User: The target is an ABC transporter ATP-binding protein from Clavibacter.

Target sequence: MPQDPGASLEPRMTVRQLIREPLRRLDVPGDHAAIVARALDDVGLAASLADRRPRELSGGQAQRVALARAIATSPGILLADEPVSGVDLPLRDRIIELLGDLVRERGLGLVLVSHDLDAVARLCGRSVVLAGGRIVEEGPTGRLLADPAHPATRELADAVPRLPGALTA

Starting minibinder: QSIEDNIIEIFKSLFGDDDEEVKEKLKEIAERIPDARISLLDIKLSKELKKAMLQILYDAVESGDSFSFLVIILS

Computed backbone of the complex, before any changes:
């Protein structure tokens, strides 16, 4: 089956409908139109995209619509799988900054699956390494990268470029 | 009510209808954070890895600290 960009996105719905649907389903209070507009702005998408459907979006735009849909409900916890995969570098940095602001300023609990460690390591204070479906190591992200215990984690840490002081709080 | 509906939605989205252990674990999570809605972004993991992710969430919530976890999956 061909991979659909933003595979969770119902292809017959507009962007506006896609972001609004969870607001309706979960009975989120407030002005849904304003919430949709804010969510689009948060992920760097122009308001003019609201009437487009997933087939009319680039892969990067579809991914941002999926993110906007996920955060529009003002969740307390977000479980995200590769939210910045395939996104160009300037937008990747913007999305990472957005998620970081949600964690730091809004108290969002975040469980983030990503292989893009040099981009997202500072976003997450702790890391868990899974190999063969099992947890092989867990701890503060900076320590895991600096002093890994498991061979799989060491291979990973050796591949990550490091900037002095970047992982502070 | 709406928090319970969110838990049911998360369970069905991640696991379908069949896993009572996961359902119980999600209910325990909901009890620890009764005012917090869980949202998913594009979870395409195997059932085994989804269970691992849920265990990570459960442990994070049980500790009572604010959290941000990076999950790294090695092939």
């Amino acid at each position: 089956m061909p991979q659909d960009p933003g595979a969770s996105l119902e292809p017959r719905m507009t962007v506006r409908q896609l972001i609004r649907e969870p607001l309706r389903r979960l009975d989120v209070p407030g002005d849904h139109a304003a919430i949709v507009a804010r969510a689009l702005d948060d992920v760097g998408l122009a308001a003019s995209l609201a009437d487009r459907r997933p087939r009319e979006l680039s892969g990067g735009q579809a991914q941002r619509v999926a993110l906007a849909r996920a955060i529009a409900t003002s969740p307390g916890i977000l479980l995200a799988d590769e939210p910045v995969s395939g996104v160009d570098l300037p937008l990747r940095d913007r999305i990472i900054e957005l998620l970081g602001d949600l964690v730091r300023e809004r108290g969002l609990g975040l469980v983030l699956v990503s292989h893009d460690l040099d981009a997202v390591a500072r976003l997450c204070g702790r890391s868990v390494v899974l190999a063969g479906g099992r947890i092989v190591e867990e701890g503060p992200t900076g320590r895991l990268l600096a002093d890994p215990a498991h061979p799989a984690t060491r291979e990973l840490a050796d591949a990550v470029p490091r900037l002095p002081g970047a992982l502070t709080a | 009510q709406s928090i319970e509906d969110n838990i049911i939605e998360i369970f069905k989205s991640l696991f379908g209808d069949d896993d009572e252990e996961v359902k119980e674990k999600l209910k325990e999570i909901a009890e620890r954070i009764p005012d917090a809605r869980i949202s998913l972004l594009d979870i395409k993991l195997s059932k085994e890895l989804k269970k691992a992710m849920l265990q990570i969430l459960y442990d994070a919530v049980e500790s009572g600290d604010s959290f941000s976890f990076l999950v790294i999956i090695l092939s």

Expert: All structures here are models of the target and binder together, and the binding outcomes are predicted from them, not measured.

User: Round one substitutes R37M, L70N and V71I in the binder. What happens?

Expert: Predicted affinity is far lower, and the model cannot place the binder reliably. Originally, loop residue R37 rests against target L26, while strand residues L70 and V71 pair with the target's backbone on either side. No single substitution can be blamed, and the start remains the running best.

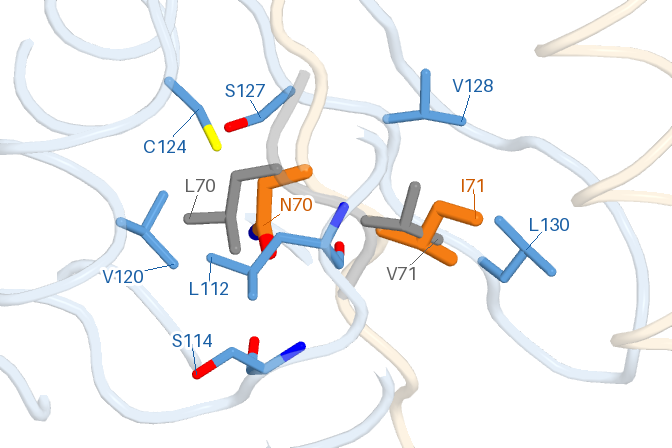
L70N and V71I near target V120, V128 and L130, with old side chains gray, new ones orange and target residues blue. Dashes in these pictures mark polar contacts in a single prediction; only those that persist from model to model count as bonds in the text.

User: What does F67E do?

Expert: By the model, the binder is much less likely to bind. On the second strand, F67 lies against target I77, G109 and L110 and forms backbone hydrogen bonds with L110. Glutamate keeps no lasting contact, probably because a charge suits this nonpolar patch poorly.

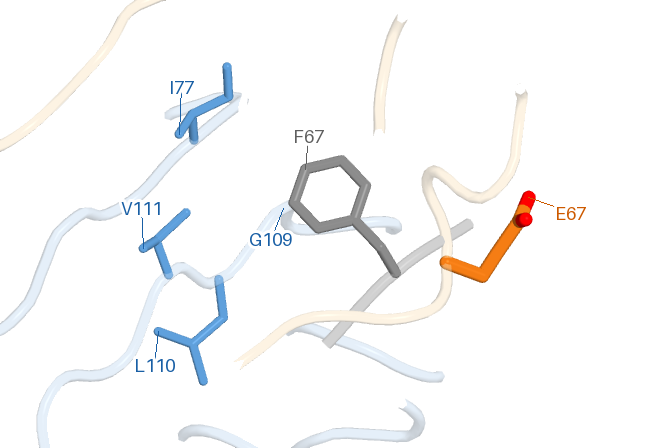
F67E beside target I77, G109, L110 and V111.

User: And D42N?

Expert: Predicted affinity is essentially unchanged, so the start stays. Loop residue D42 hydrogen-bonds to target S8, whereas asparagine only grazes target G6 and D81. That bond appears dispensable.

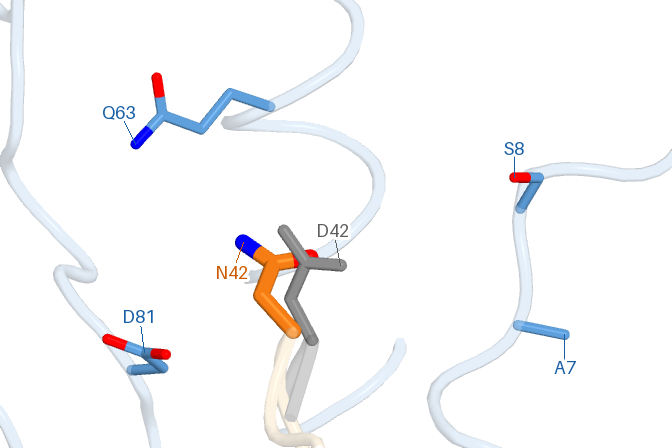
D42N with target S8, Q63 and D81.

User: How about R37K, L45Y and S68A together?

Expert: Binding becomes far less likely in the model, which finds no dependable arrangement. Beforehand, binder R37 hydrogen-bonds to the backbone of target T73, L45 touches target D81, and S68 hydrogen-bonds to the target backbone at L123 and G125. Alanine lacks serine's hydroxyl, but the three effects cannot be separated.

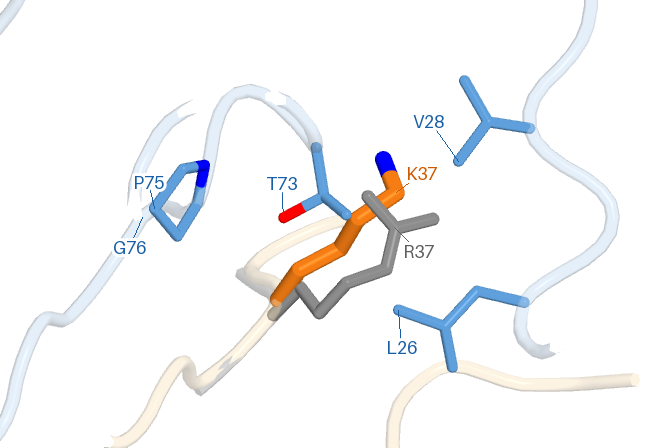
R37K near target L26, T73 and G76.

User: What comes of L70M?

Expert: It lowers predicted affinity. Binder L70 nestles among target S114, L117, V120, C124 and S127, and its backbone pairs with R126 and V128. Methionine loses that packing and pairs with target L110 and L112 instead, while binder S68 loses hydrogen bonds. The longer side chain may push the strand out of its original alignment.

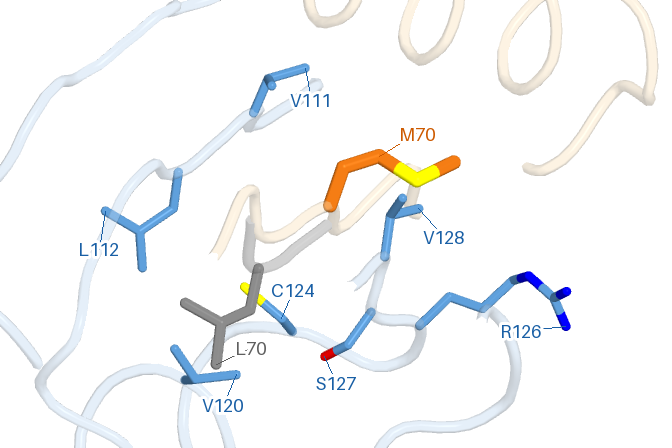
L70M among target L112, V120, C124 and V128.

User: What if L41A, L49Q and L70A are combined?

Expert: The design is much less likely to bind, by the model, and has no trustworthy placement. On the first strand, binder L41 fills a site formed by target A66, L67, A80 and P83, which alanine could hardly fill. L70 also shrinks, and helical L49, which only brushes target L130 and G133, turns polar. Their separate contributions are unknown.

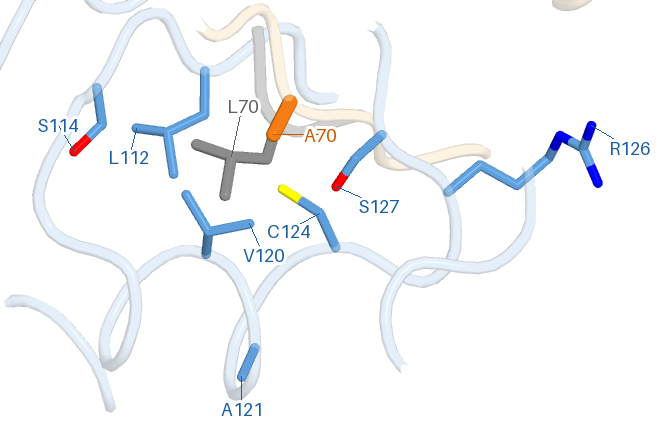
L70A near target S114, V120 and C124.

User: How do E9W, E48F and I56M fare?

Expert: Predicted affinity falls steeply. Among these helix residues, W9 trades a salt bridge to target R25 for packing against P5 and R25, F48 still touches target G133, and M56 adds target I135 to its contact with V128. Elsewhere, binder A52 and L57 lose contact with target L130 and L79, respectively. The bulkier residues might unseat the third helix, though none is tested alone.

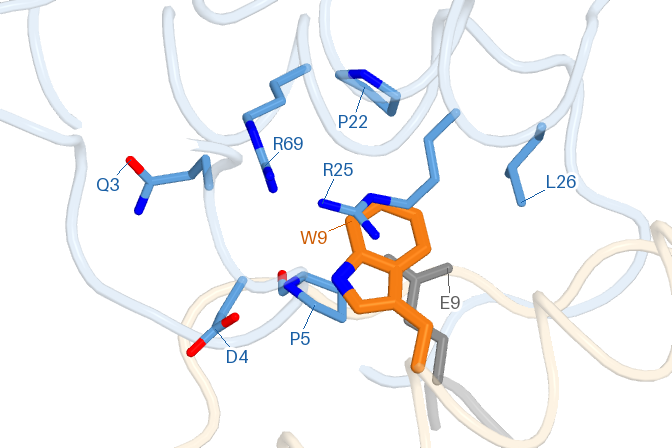
E9W with target P5, R25 and L26.

User: What about R37D?

Expert: The model rates it far less likely to bind. Aspartate keeps the contact with target L26 and the backbone pairing with G76 and I77, but loses the hydrogen bond to T73. The salt bridge from binder E9 to target R25 also disappears. A negative charge may be unwelcome here, although the contacts don't fully explain so large a drop.

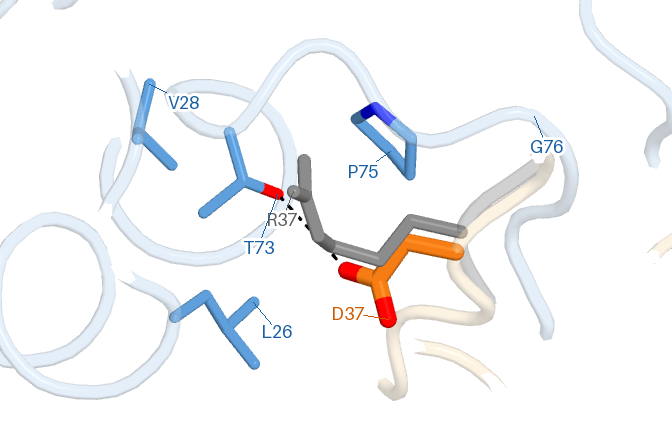
R37D beside target L26, T73 and P75.

User: Round nine has S39D, M53K and F67W. What is the result?

Expert: Predicted affinity is much lower, with no convincing complex. In the running best, still the start, S39 hydrogen-bonds to the backbone of target A70, M53 lies against target L79 and V111, and F67 covers target I77. Burying new charges or crowding in a larger ring could each be responsible.

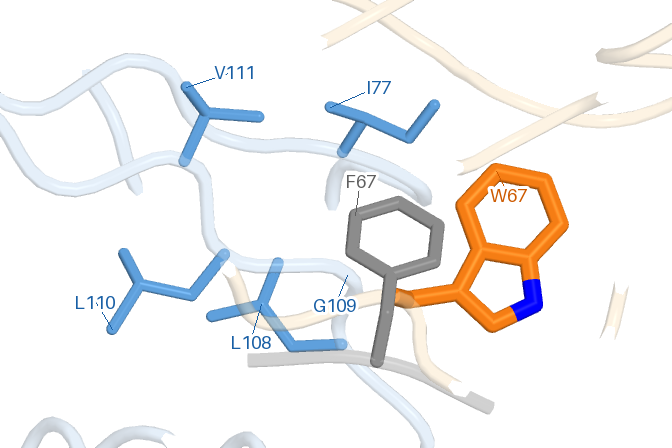
F67W near target I77, L110 and V111.

User: And K25V, R37H and V71I?

Expert: The modelled chance of binding is about the same, so none is carried forward. Binder position 25, in the second helix, has no regular target contact either way. H37 keeps the backbone pairing, hydrogen-bonds to target T73 and packs against L26, T73 and P75. I71 adds target V111 to its contacts with V113 and L130, without a net gain.

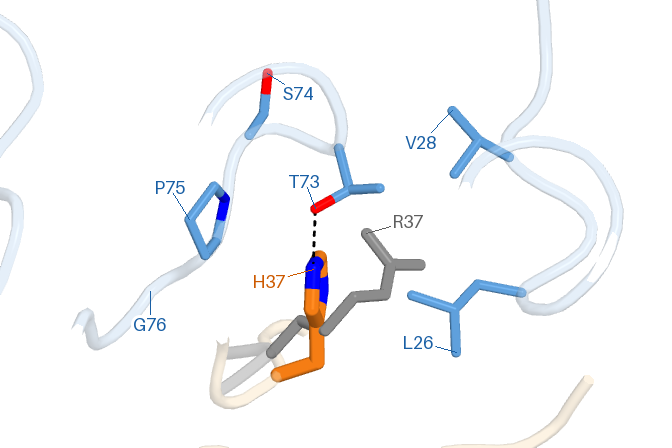
R37H with target L26, T73 and P75.

User: What does F69V do?

Expert: Predicted affinity is higher, and this becomes the running best. Valine gives up the ring's contacts with target R126 and V128 but retains backbone pairing with L110 and L112, while binder A36 now touches target G76. Valine's branched side chain favors strands and takes less room, which may let the second strand sit more comfortably.

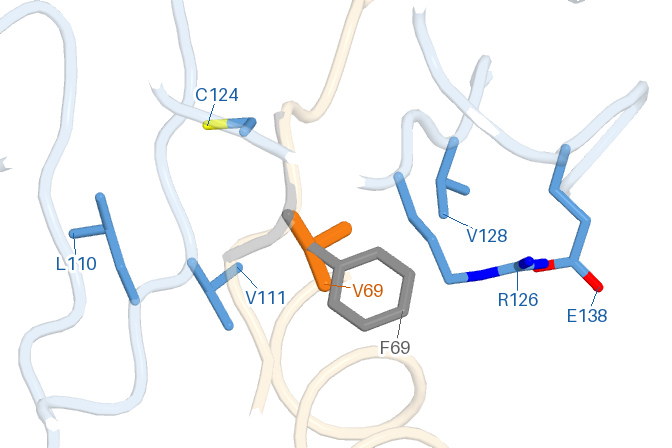
F69V among target L110, R126 and V128.

User: With V69 in place, how does I56E do?

Expert: It is far less likely to bind, by the model, which no longer settles on a placement. From the third helix, binder I56 covers target V128 and L130. Glutamate would put a charge against those hydrocarbon side chains, a plausible cause of the loss.

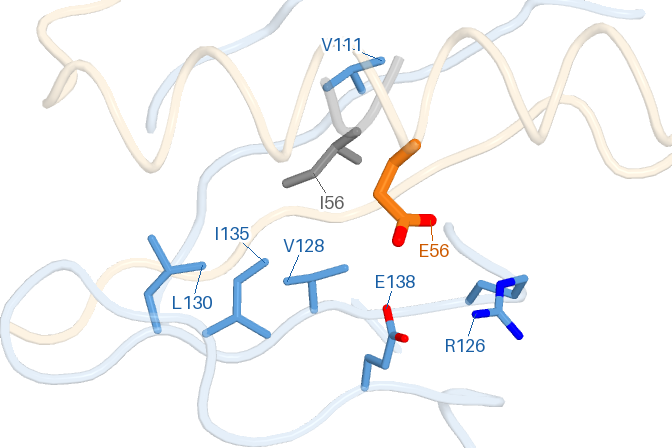
I56E near target V128, L130 and I135.

User: What about R37S, L70G and V71I?

Expert: Predicted affinity holds roughly level, and the running best stands. S37 loses contact with target L26 and G70 loses all its side-chain packing, yet both keep their backbone pairing. I71 again reaches target V111. Strand alignment may matter more than the side chains at binder positions 37 and 70, though I71 could be offsetting a loss.

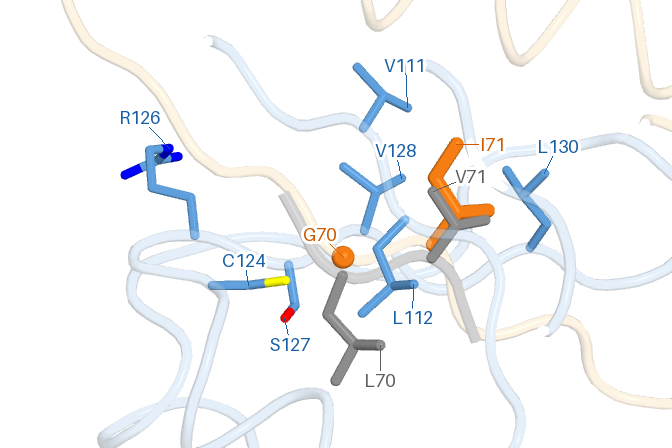
L70G and V71I with target V111, R126, V128 and L130.

User: And D17G, K23F and V71I?

Expert: The model makes this design more likely to bind, and all three join V69 in the running best. Binder positions 17, in a loop, and 23, in the second helix, make no persistent target contact before or after. I71 adds target V111, binder R37 hydrogen-bonds to target T73, and binder L45 meets target V113. Fuller packing may help, but V71I also appears in unimproved designs, and the other substitutions could act through the binder's fold.

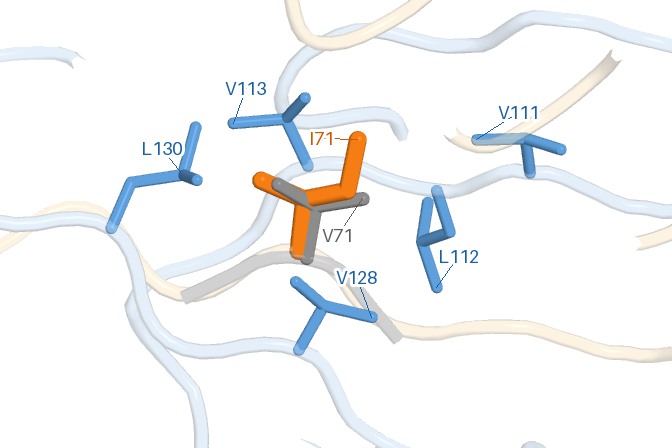
V71I beside target V111, V113 and L130.

User: How do E9N, I33N and L40V turn out?

Expert: Predicted affinity hardly moves, so they are not kept. N9 loses the salt bridge to target R25, loop residue N33 leaves target I77, and V40 on the first strand only skims target A70 and L79, where leucine sat against L79. Binder A36 picks up I77, perhaps compensating. These contacts seem secondary.

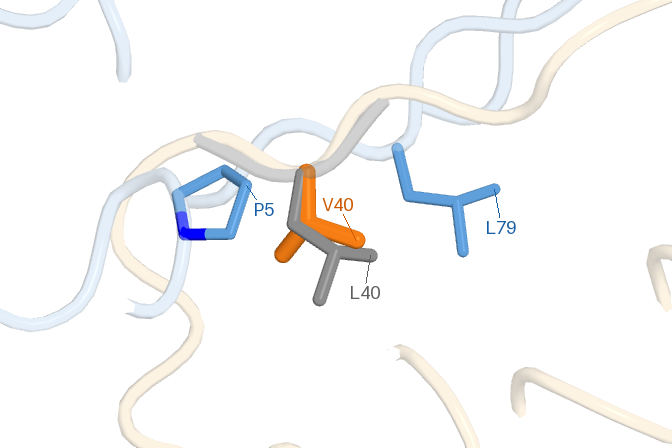
L40V with target P5 and L79.

User: Which design is best overall?

Expert: The one from round fourteen, carrying D17G, K23F, F69V and V71I. Its predicted affinity is far higher than the start's, and its interface is modelled with confidence.

Its sequence: QSIEDNIIEIFKSLFGGDDEEVFEKLKEIAERIPDARISLLDIKLSKELKKAMLQILYDAVESGDSFSVLIIILS

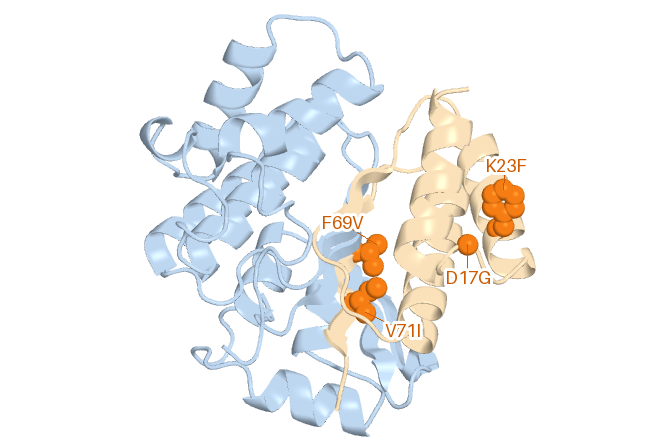
The whole final complex, with the target pale blue, the binder pale orange and side chains that differ from the start as orange spheres.

User: What does this target want from a binder?

Expert: The predictions favor a binder that completes the target's sheet. Binder residues 37 to 41 pair with target G76 to D81, and residues 67 to 74 run between target L110 to S114 and G125 to L130.

Around that backbone, they favor nonpolar side chains: phenylalanine at binder position 67 against target I77, valine over phenylalanine at 69, valine or isoleucine at 71, and isoleucine at 56 over target V128 and L130. Binder S39, L41, M53 and S68 look worth keeping, though they change only in combinations. Positions 9, 33, 40 and 42 appear more forgiving, and histidine or serine at 37 and glycine at 70 are tolerated alongside other substitutions.

The predictions argue against acidic residues at binder positions 37, 56 and 67, and against methionine at 70, where it appears to shift the strand pairing.